User: The target is the flagellar secretion chaperone FliS from Bacillaceae.

Target sequence: MEFLTEEAVYKKTPQQLTALLYEGLINSLEEAIASTKKGDYIHANKRLQKANDILRRLGVGLKYDAGIIAHQLDALYNYMAERLIDANVKKDVAMMEEVLTIAKDIANAWNEALKKQPTTNVAAKKAAAYEQFIMTE

Starting minibinder: SKSRWIRKFRKELKEAKKEEETYKKKKKKASGGDEEDEEEIEFQLLIFAIFITAIERILEKLAKQ

Co-folded model of the target and the binder:
């Protein structure tokens, strides 16, 4: 999901917007792995740069969506970004797959939490600020 | 570098579990007092439980490598 409509972003909580970023991260990693296996390193590099940009945006978004677990998520996003830089230099599919597995685990846990989330007015206010952040590059 | 990340994640997990216990106490007080949004406390507790489990699984994978 590489594009976000203004309407879709406006109606989502910060936690729902983070879930969309996880989906984009997973898609970018899957494309990078497939491209690397084909030897298309130019496309793989572009997808890994996108993945790292999404990880950076996830880190910036922690003040809007994570509450007090932000330190743990920040450490994890930094680890994943470091691994992807090294994987891109080495063209190492196994390192990319390690990051993909972590991303899927986090996304699954996040989505399970969202299913149990009650509605909050605070989330709506923070979503408006977060929308401005994620709609710019 | 893998050992550094395992140590970092173990530290972060320990801190997350400590904060989770603090929020469980806040939930008890919120039933009798109104200093924080009870709904937000419950959401944070759900996030802690699920995310702590996810971090533990990641740590197990890293330790086996």
């Amino acid at each position: 999901m590489e594009f976000l409509t203004e309407e879709a972003v406006y109606k989502k909580t910060p936690q729902q917007l983070t879930a969309l970023l996880y989906e984009g991260l997973i898609n970018s990693l899957e494309e990078a792995i497939a491209s690397t296996k084909k030897g298309d390193y130019i496309h793989a590099n572009k997808r890994l740069q996108k993945a790292n940009d999404i990880l950076r945006r996830l880190g910036v978004g922690l003040k809007y969506d994570a509450g007090i677990i932000a330190h743990q998520l920040d450490a994890l996003y930094n680890y994943m970004a470091e691994r992807l830089i090294d994987a891109n230099v080495k063209k190492d599919v196994a390192m990319m797959e390690e990051v993909l597995t972590i991303a899927k685990d986090i996304a699954n846990a996040w989505n399970e939490a969202l299913k149990k989330q009650p509605t909050t007015n605070v989330a709506a206010k923070k979503a408006a600020a977060y929308e401005q952040f994620i709609m710019t590059e | 570098s893998k050992s550094r990340w395992i140590r970092k994640f173990r530290k972060e997990l320990k801190e997350a579990k400590k904060e989770e216990e603090t929020y469980k106490k806040k939930k008890k007080k919120a039933s009798g007092g109104d200093e924080e949004d009870e709904e937000e406390i419950e959401f944070q507790l759900l996030i802690f439980a699920i995310f702590i489990t996810a971090i533990e699984r990641i740590l197990e994978k890293l330790a086996k490598q």

All structures here are computed models, and the binding outcomes are predictions drawn from them, not measurements.

The first mutant carries binder edits W5F and Q44S. W5 packs on target N78, Y79 and E82 and hydrogen-bonds to E82, while Q44 grazes target A66, G67 and I68. What happens?

Reply: The pair is predicted to be harmless, with no gain, so the baseline stays. The binder shifts, F5 rests on target L76 and Y79, and S44 makes no steady contact. Phenylalanine cannot donate the hydrogen bond, but its ring may preserve enough packing.

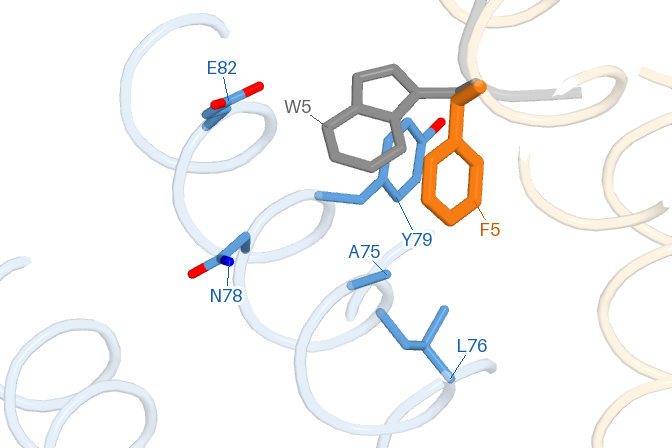
W5F near target L76, N78, Y79 and E82, with the old side chain gray, the new one orange and target residues blue. Only one of the repeated predictions is pictured each time, with dashes for its possible hydrogen bonds; only those that persist from model to model count as bonds in the text.

User: What about W5Q and Q44L, at the same positions?

Reply: These are predicted to be harmful and are dropped. No reliable pose emerges. Position 5 may need an aromatic ring, though L44 could share the blame.

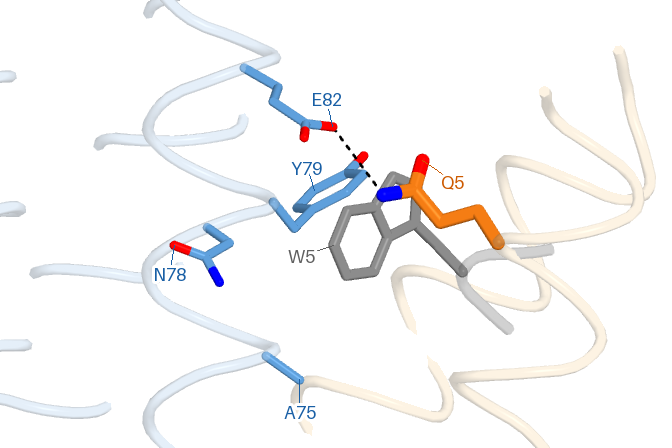
W5Q beside target N78, Y79 and E82.

User: Next are A54D and R57W. A54 has no steady contact, and R57 brushes target D105.

Reply: The prediction is very harmful, with no dependable placement, so neither is kept. Possibly aspartate puts a charge against nonpolar surface, or tryptophan suits the acidic D105 less than arginine does.

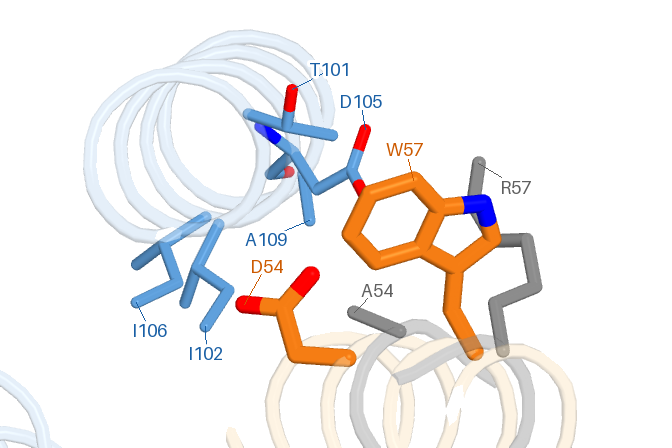
A54D and R57W overlaid on the baseline pose, near target I102, D105 and I106.

User: And E39V with K61H? E39 packs on target P118, and K61 lightly touches target T101.

Reply: This mutant is predicted to be neutral and is not adopted. V39 only skims target Q117 and P118, and H61 skims target E98, probably too lightly to matter.

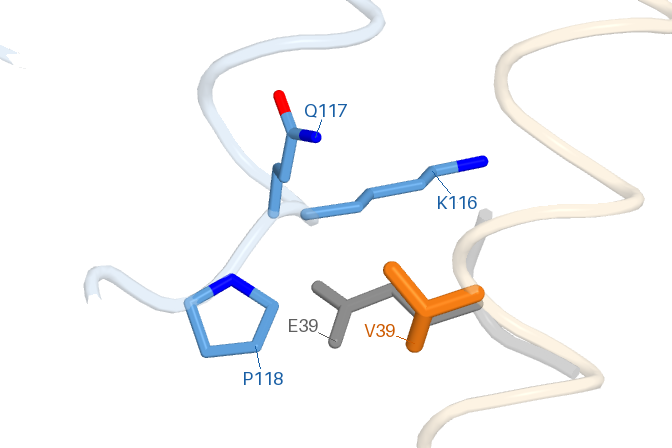
E39V near target Q117 and P118, with the old binder overlaid on the new pose.

User: How about I58V and K61F? I58 packs on target I102, and K61 still just reaches T101.

Reply: Together they are predicted to be helpful and become the baseline. V58 touches target Y79 and I102, while F61 lies against target E98, T101 and I102. Binder A54 also gains target L76 and I106. The ring plausibly covers surface that lysine and histidine leave open, although neither edit is isolated.

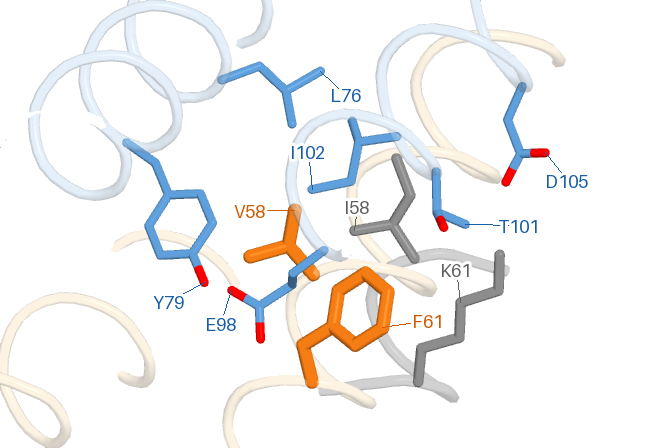
I58V and K61F among target Y79, E98, T101 and I102.

User: Now E39G and I50M, where E39 rests on target P118 and I50 on target A109?

Reply: This pair is predicted to be helpful and is carried forward. G39 has no steady contact and binder A54 loses its new ones, but M50 reaches target I106, A109 and W110. Flexible methionine may fit this hydrophobic patch better than branched isoleucine, though G39 could contribute.

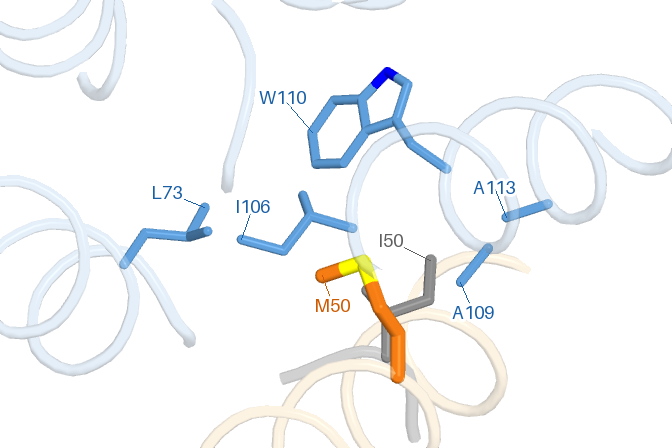
I50M beside target I106, A109 and W110.

User: What of F9N and F51Y? F9 contacts target A75, L76 and Y79, and F51 contacts target I69, L73 and L76.

Reply: A very harmful effect is predicted, and both are discarded. The pose is uncertain. Each edit brings a polar group to nonpolar surface, where burial without a hydrogen-bond partner would be costly.

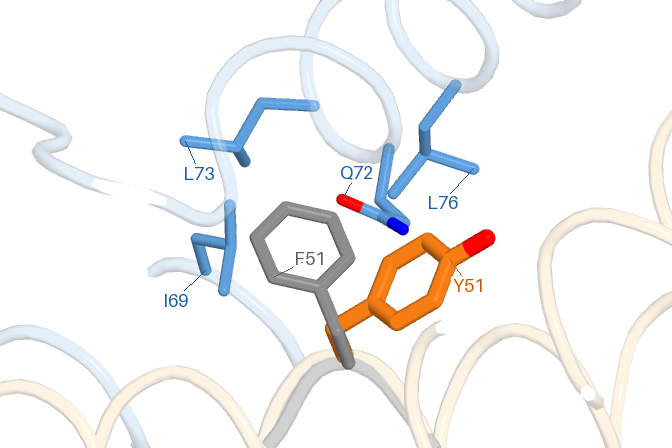
F51Y overlaid on the baseline pose, near target I69, L73 and L76.

User: Then Y23K with F43W? Y23 lies on target I68, and F43 on target Q15, W110, A113, L114 and Q117.

Reply: These are predicted to be strongly harmful, so the baseline holds. No trustworthy complex results. Tryptophan may crowd the well-surrounded position 43, or lysine may cover I68 poorly.

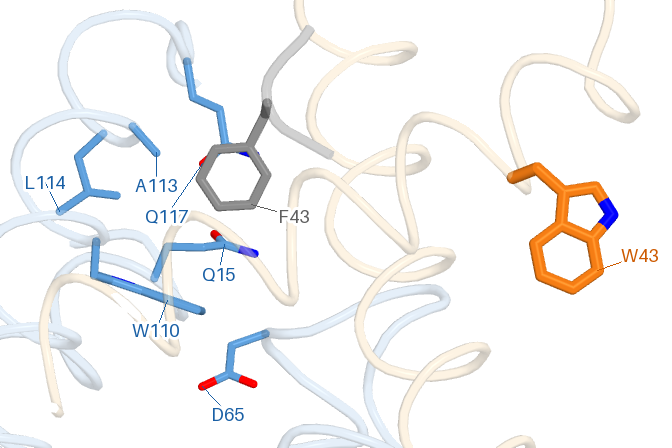
F43W overlaid on the baseline pose, among target Q15, W110, A113 and L114.

User: Consider R57Y and V58M. R57 now packs on target T101 and forms a salt bridge with D105, while V58 touches target Y79 and I102.

Reply: The mutant is predicted to be very harmful and is set aside. Its placement is unresolved, but tyrosine cannot form that salt bridge, a likely cost. The longer M58 might also fit badly.

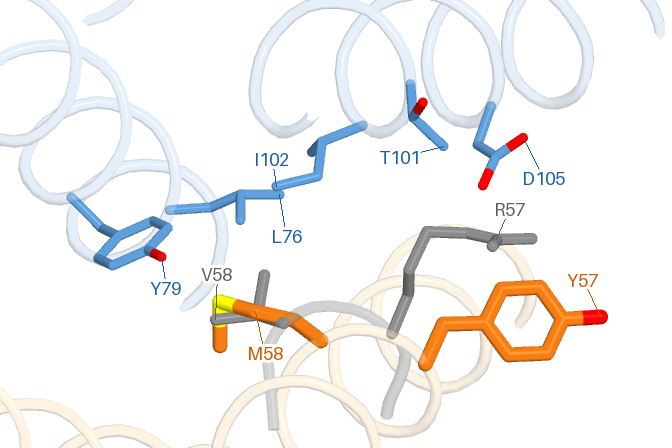
R57Y and V58M overlaid on the baseline pose, near target Y79, I102 and D105.

User: What does L62D do alone? Binder L62 packs on target Y79.

Reply: It is predicted to be harmless, without displacing the baseline. D62 has no steady contact and the binder shifts, trading contacts with target Q15, H71 and I68 for others at A75 and R83. The leucine's packing seems dispensable.

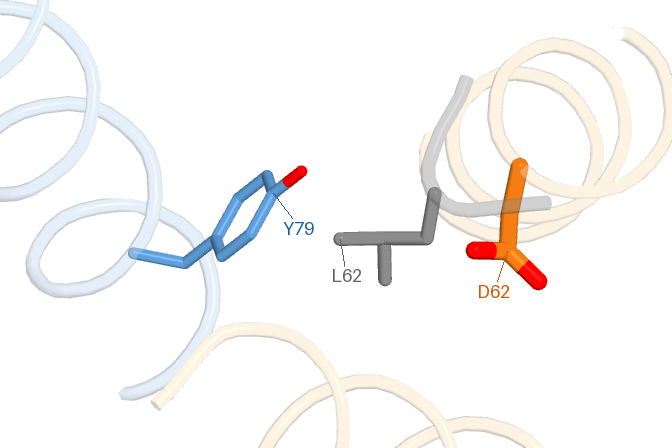
L62D beside target Y79.

User: And V58L with L62F, where both old residues touch target Y79 and V58 also meets I102?

Reply: The predicted effect is neutral, so neither stays. Both new residues pack on Y79, but position 58 loses I102 and binder M50 loses target W110. New contacts with target A66 and A109 may compensate.

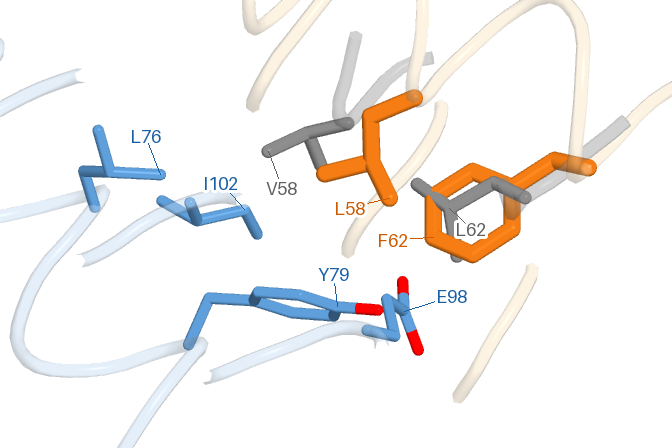
V58L and L62F near target Y79 and I102.

User: How do E15S and Q44K fare? E15 grazes target Q72, and Q44 skims target A66 through I69.

Reply: They are predicted to be harmless but no improvement, and are left out. S15 still grazes Q72, and K44 finds no lasting partner. Both positions appear peripheral.

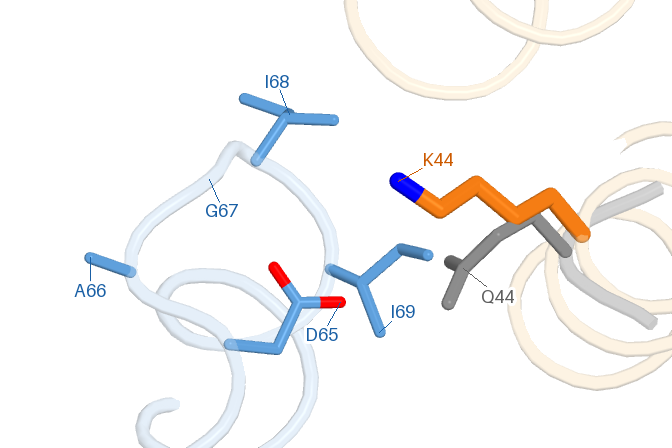
Q44K near target A66, G67, I68 and I69.

User: Next come E40Q and F48I. E40 brushes target Q117, and F48 packs on target I68 and I69.

Reply: The combination is predicted to be helpful, making a new baseline. Q40 has no steady contact, and I48 keeps only I68. The contacts do not explain the gain.

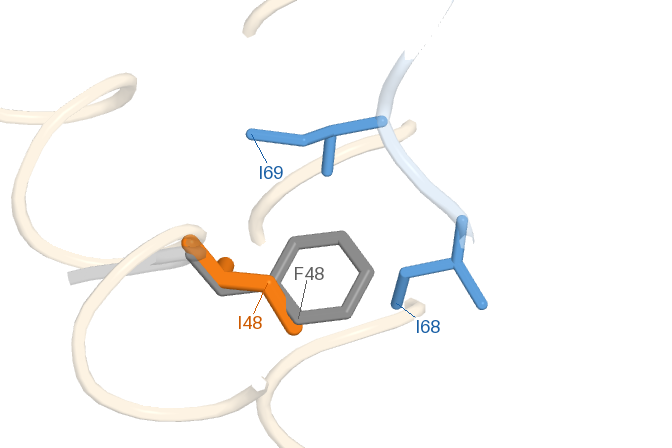
F48I beside target I68 and I69.

User: What about F9V alone, replacing the ring against target A75, L76 and Y79?

Reply: It is predicted to be helpful and joins the baseline. V9 makes no steady contact, but binder L62 packs on target Y79 and binder Q65 on target R83. A small nonpolar residue here may let the second helix settle better.

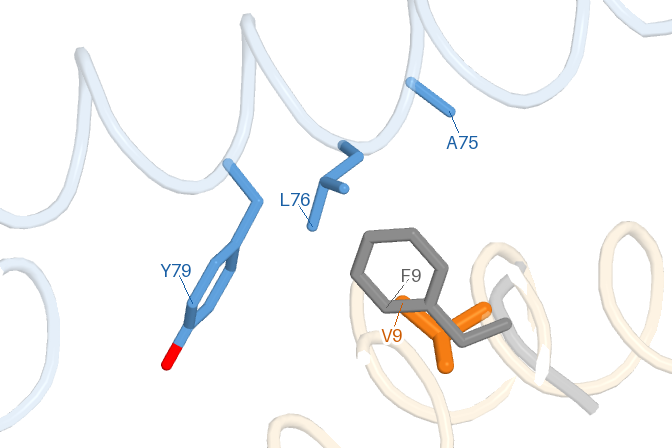
F9V near target A75, L76 and Y79.

User: And K8Y, where lysine lightly touches target H71 and A75?

Reply: This edit is predicted to be harmful and is not kept. Y8 packs on A75, but binder Q65 loses target R83. The added bulk may disturb the seating.

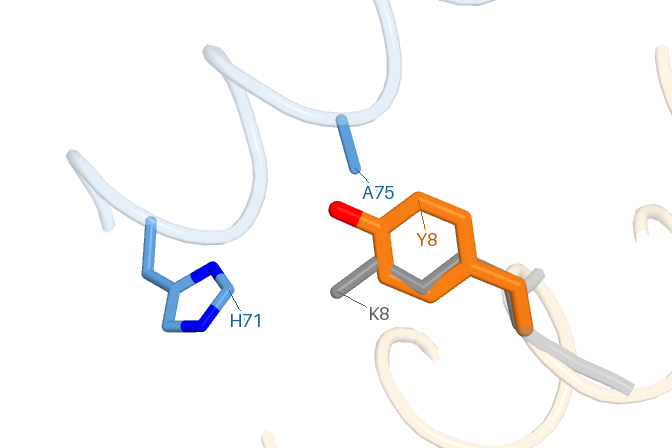
K8Y beside target H71 and A75.

User: What about V9Y with I47M? V9 has no steady contact, and I47 packs on target I69 and W110.

Reply: The pair is predicted to be very harmful and is rejected. The binder shifts, Y9 merely grazes target Y79, and M47 moves to target L62. Binder W5 loses target N78, Y79 and the E82 hydrogen bond. Either edit could be unseating the helices.

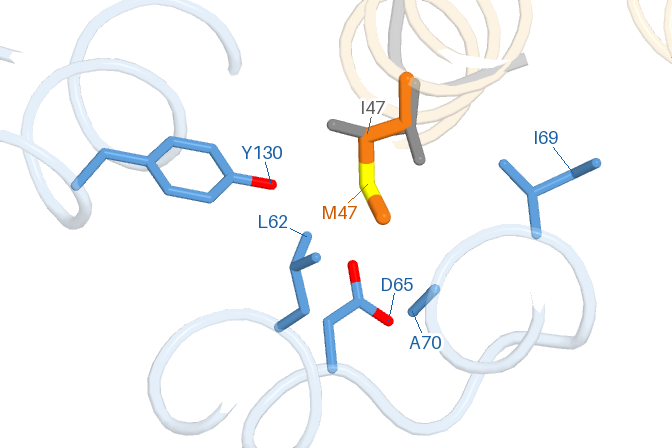
I47M near target L62 and I69, with the old binder overlaid on the new pose.

User: Which design is best overall?

Reply: The one carrying F9V, E39G, E40Q, F48I, I50M, I58V and K61F. It is predicted to bind far better than the start, with a confidently modeled interface.

Final sequence: SKSRWIRKVRKELKEAKKEEETYKKKKKKASGGDEEDEGQIEFQLLIIAMFITAIERVLEFLAKQ

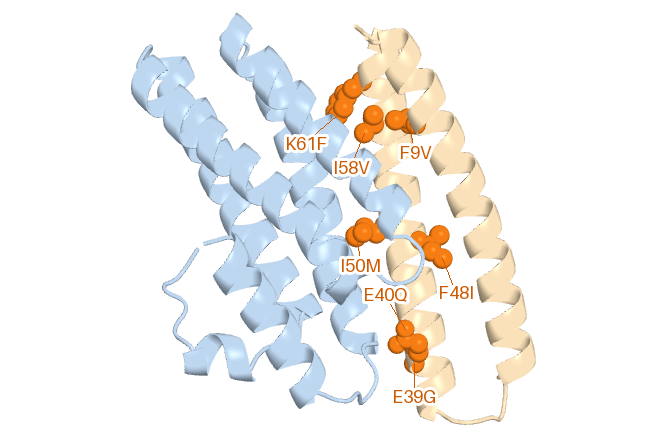
The final complex, with the target pale blue, the binder pale orange and changed side chains as orange spheres.

User: What does this target want from a binder?

Reply: The predictions favor a hydrophobic face along the binder's second helix. F43 meets target Q15 and A113, I47 and I48 cover target I69, M50 reaches target L73, I106, A109 and W110, and F51 lies on target Q72 and L76. Farther along, compact V58 sits on target Y79, and aromatic F61 covers target E98, T101 and I102.

On the first helix, they favor an aromatic residue at 5 against target Y79, a small nonpolar one at 9, and Y23 on target I68. Polar contacts complete the interface, with binder R57 pairing with target D105, W5 hydrogen-bonding to target E82, and E12 to target H71 and Q72. Binder positions 15, 39, 44 and 62 appear more tolerant.

The predictions disfavor tyrosine at binder position 8. They also argue against added polarity at 51 or 54, extra bulk at 43, methionine at 47 and losing the arginine at 57, though these warnings all come from paired edits.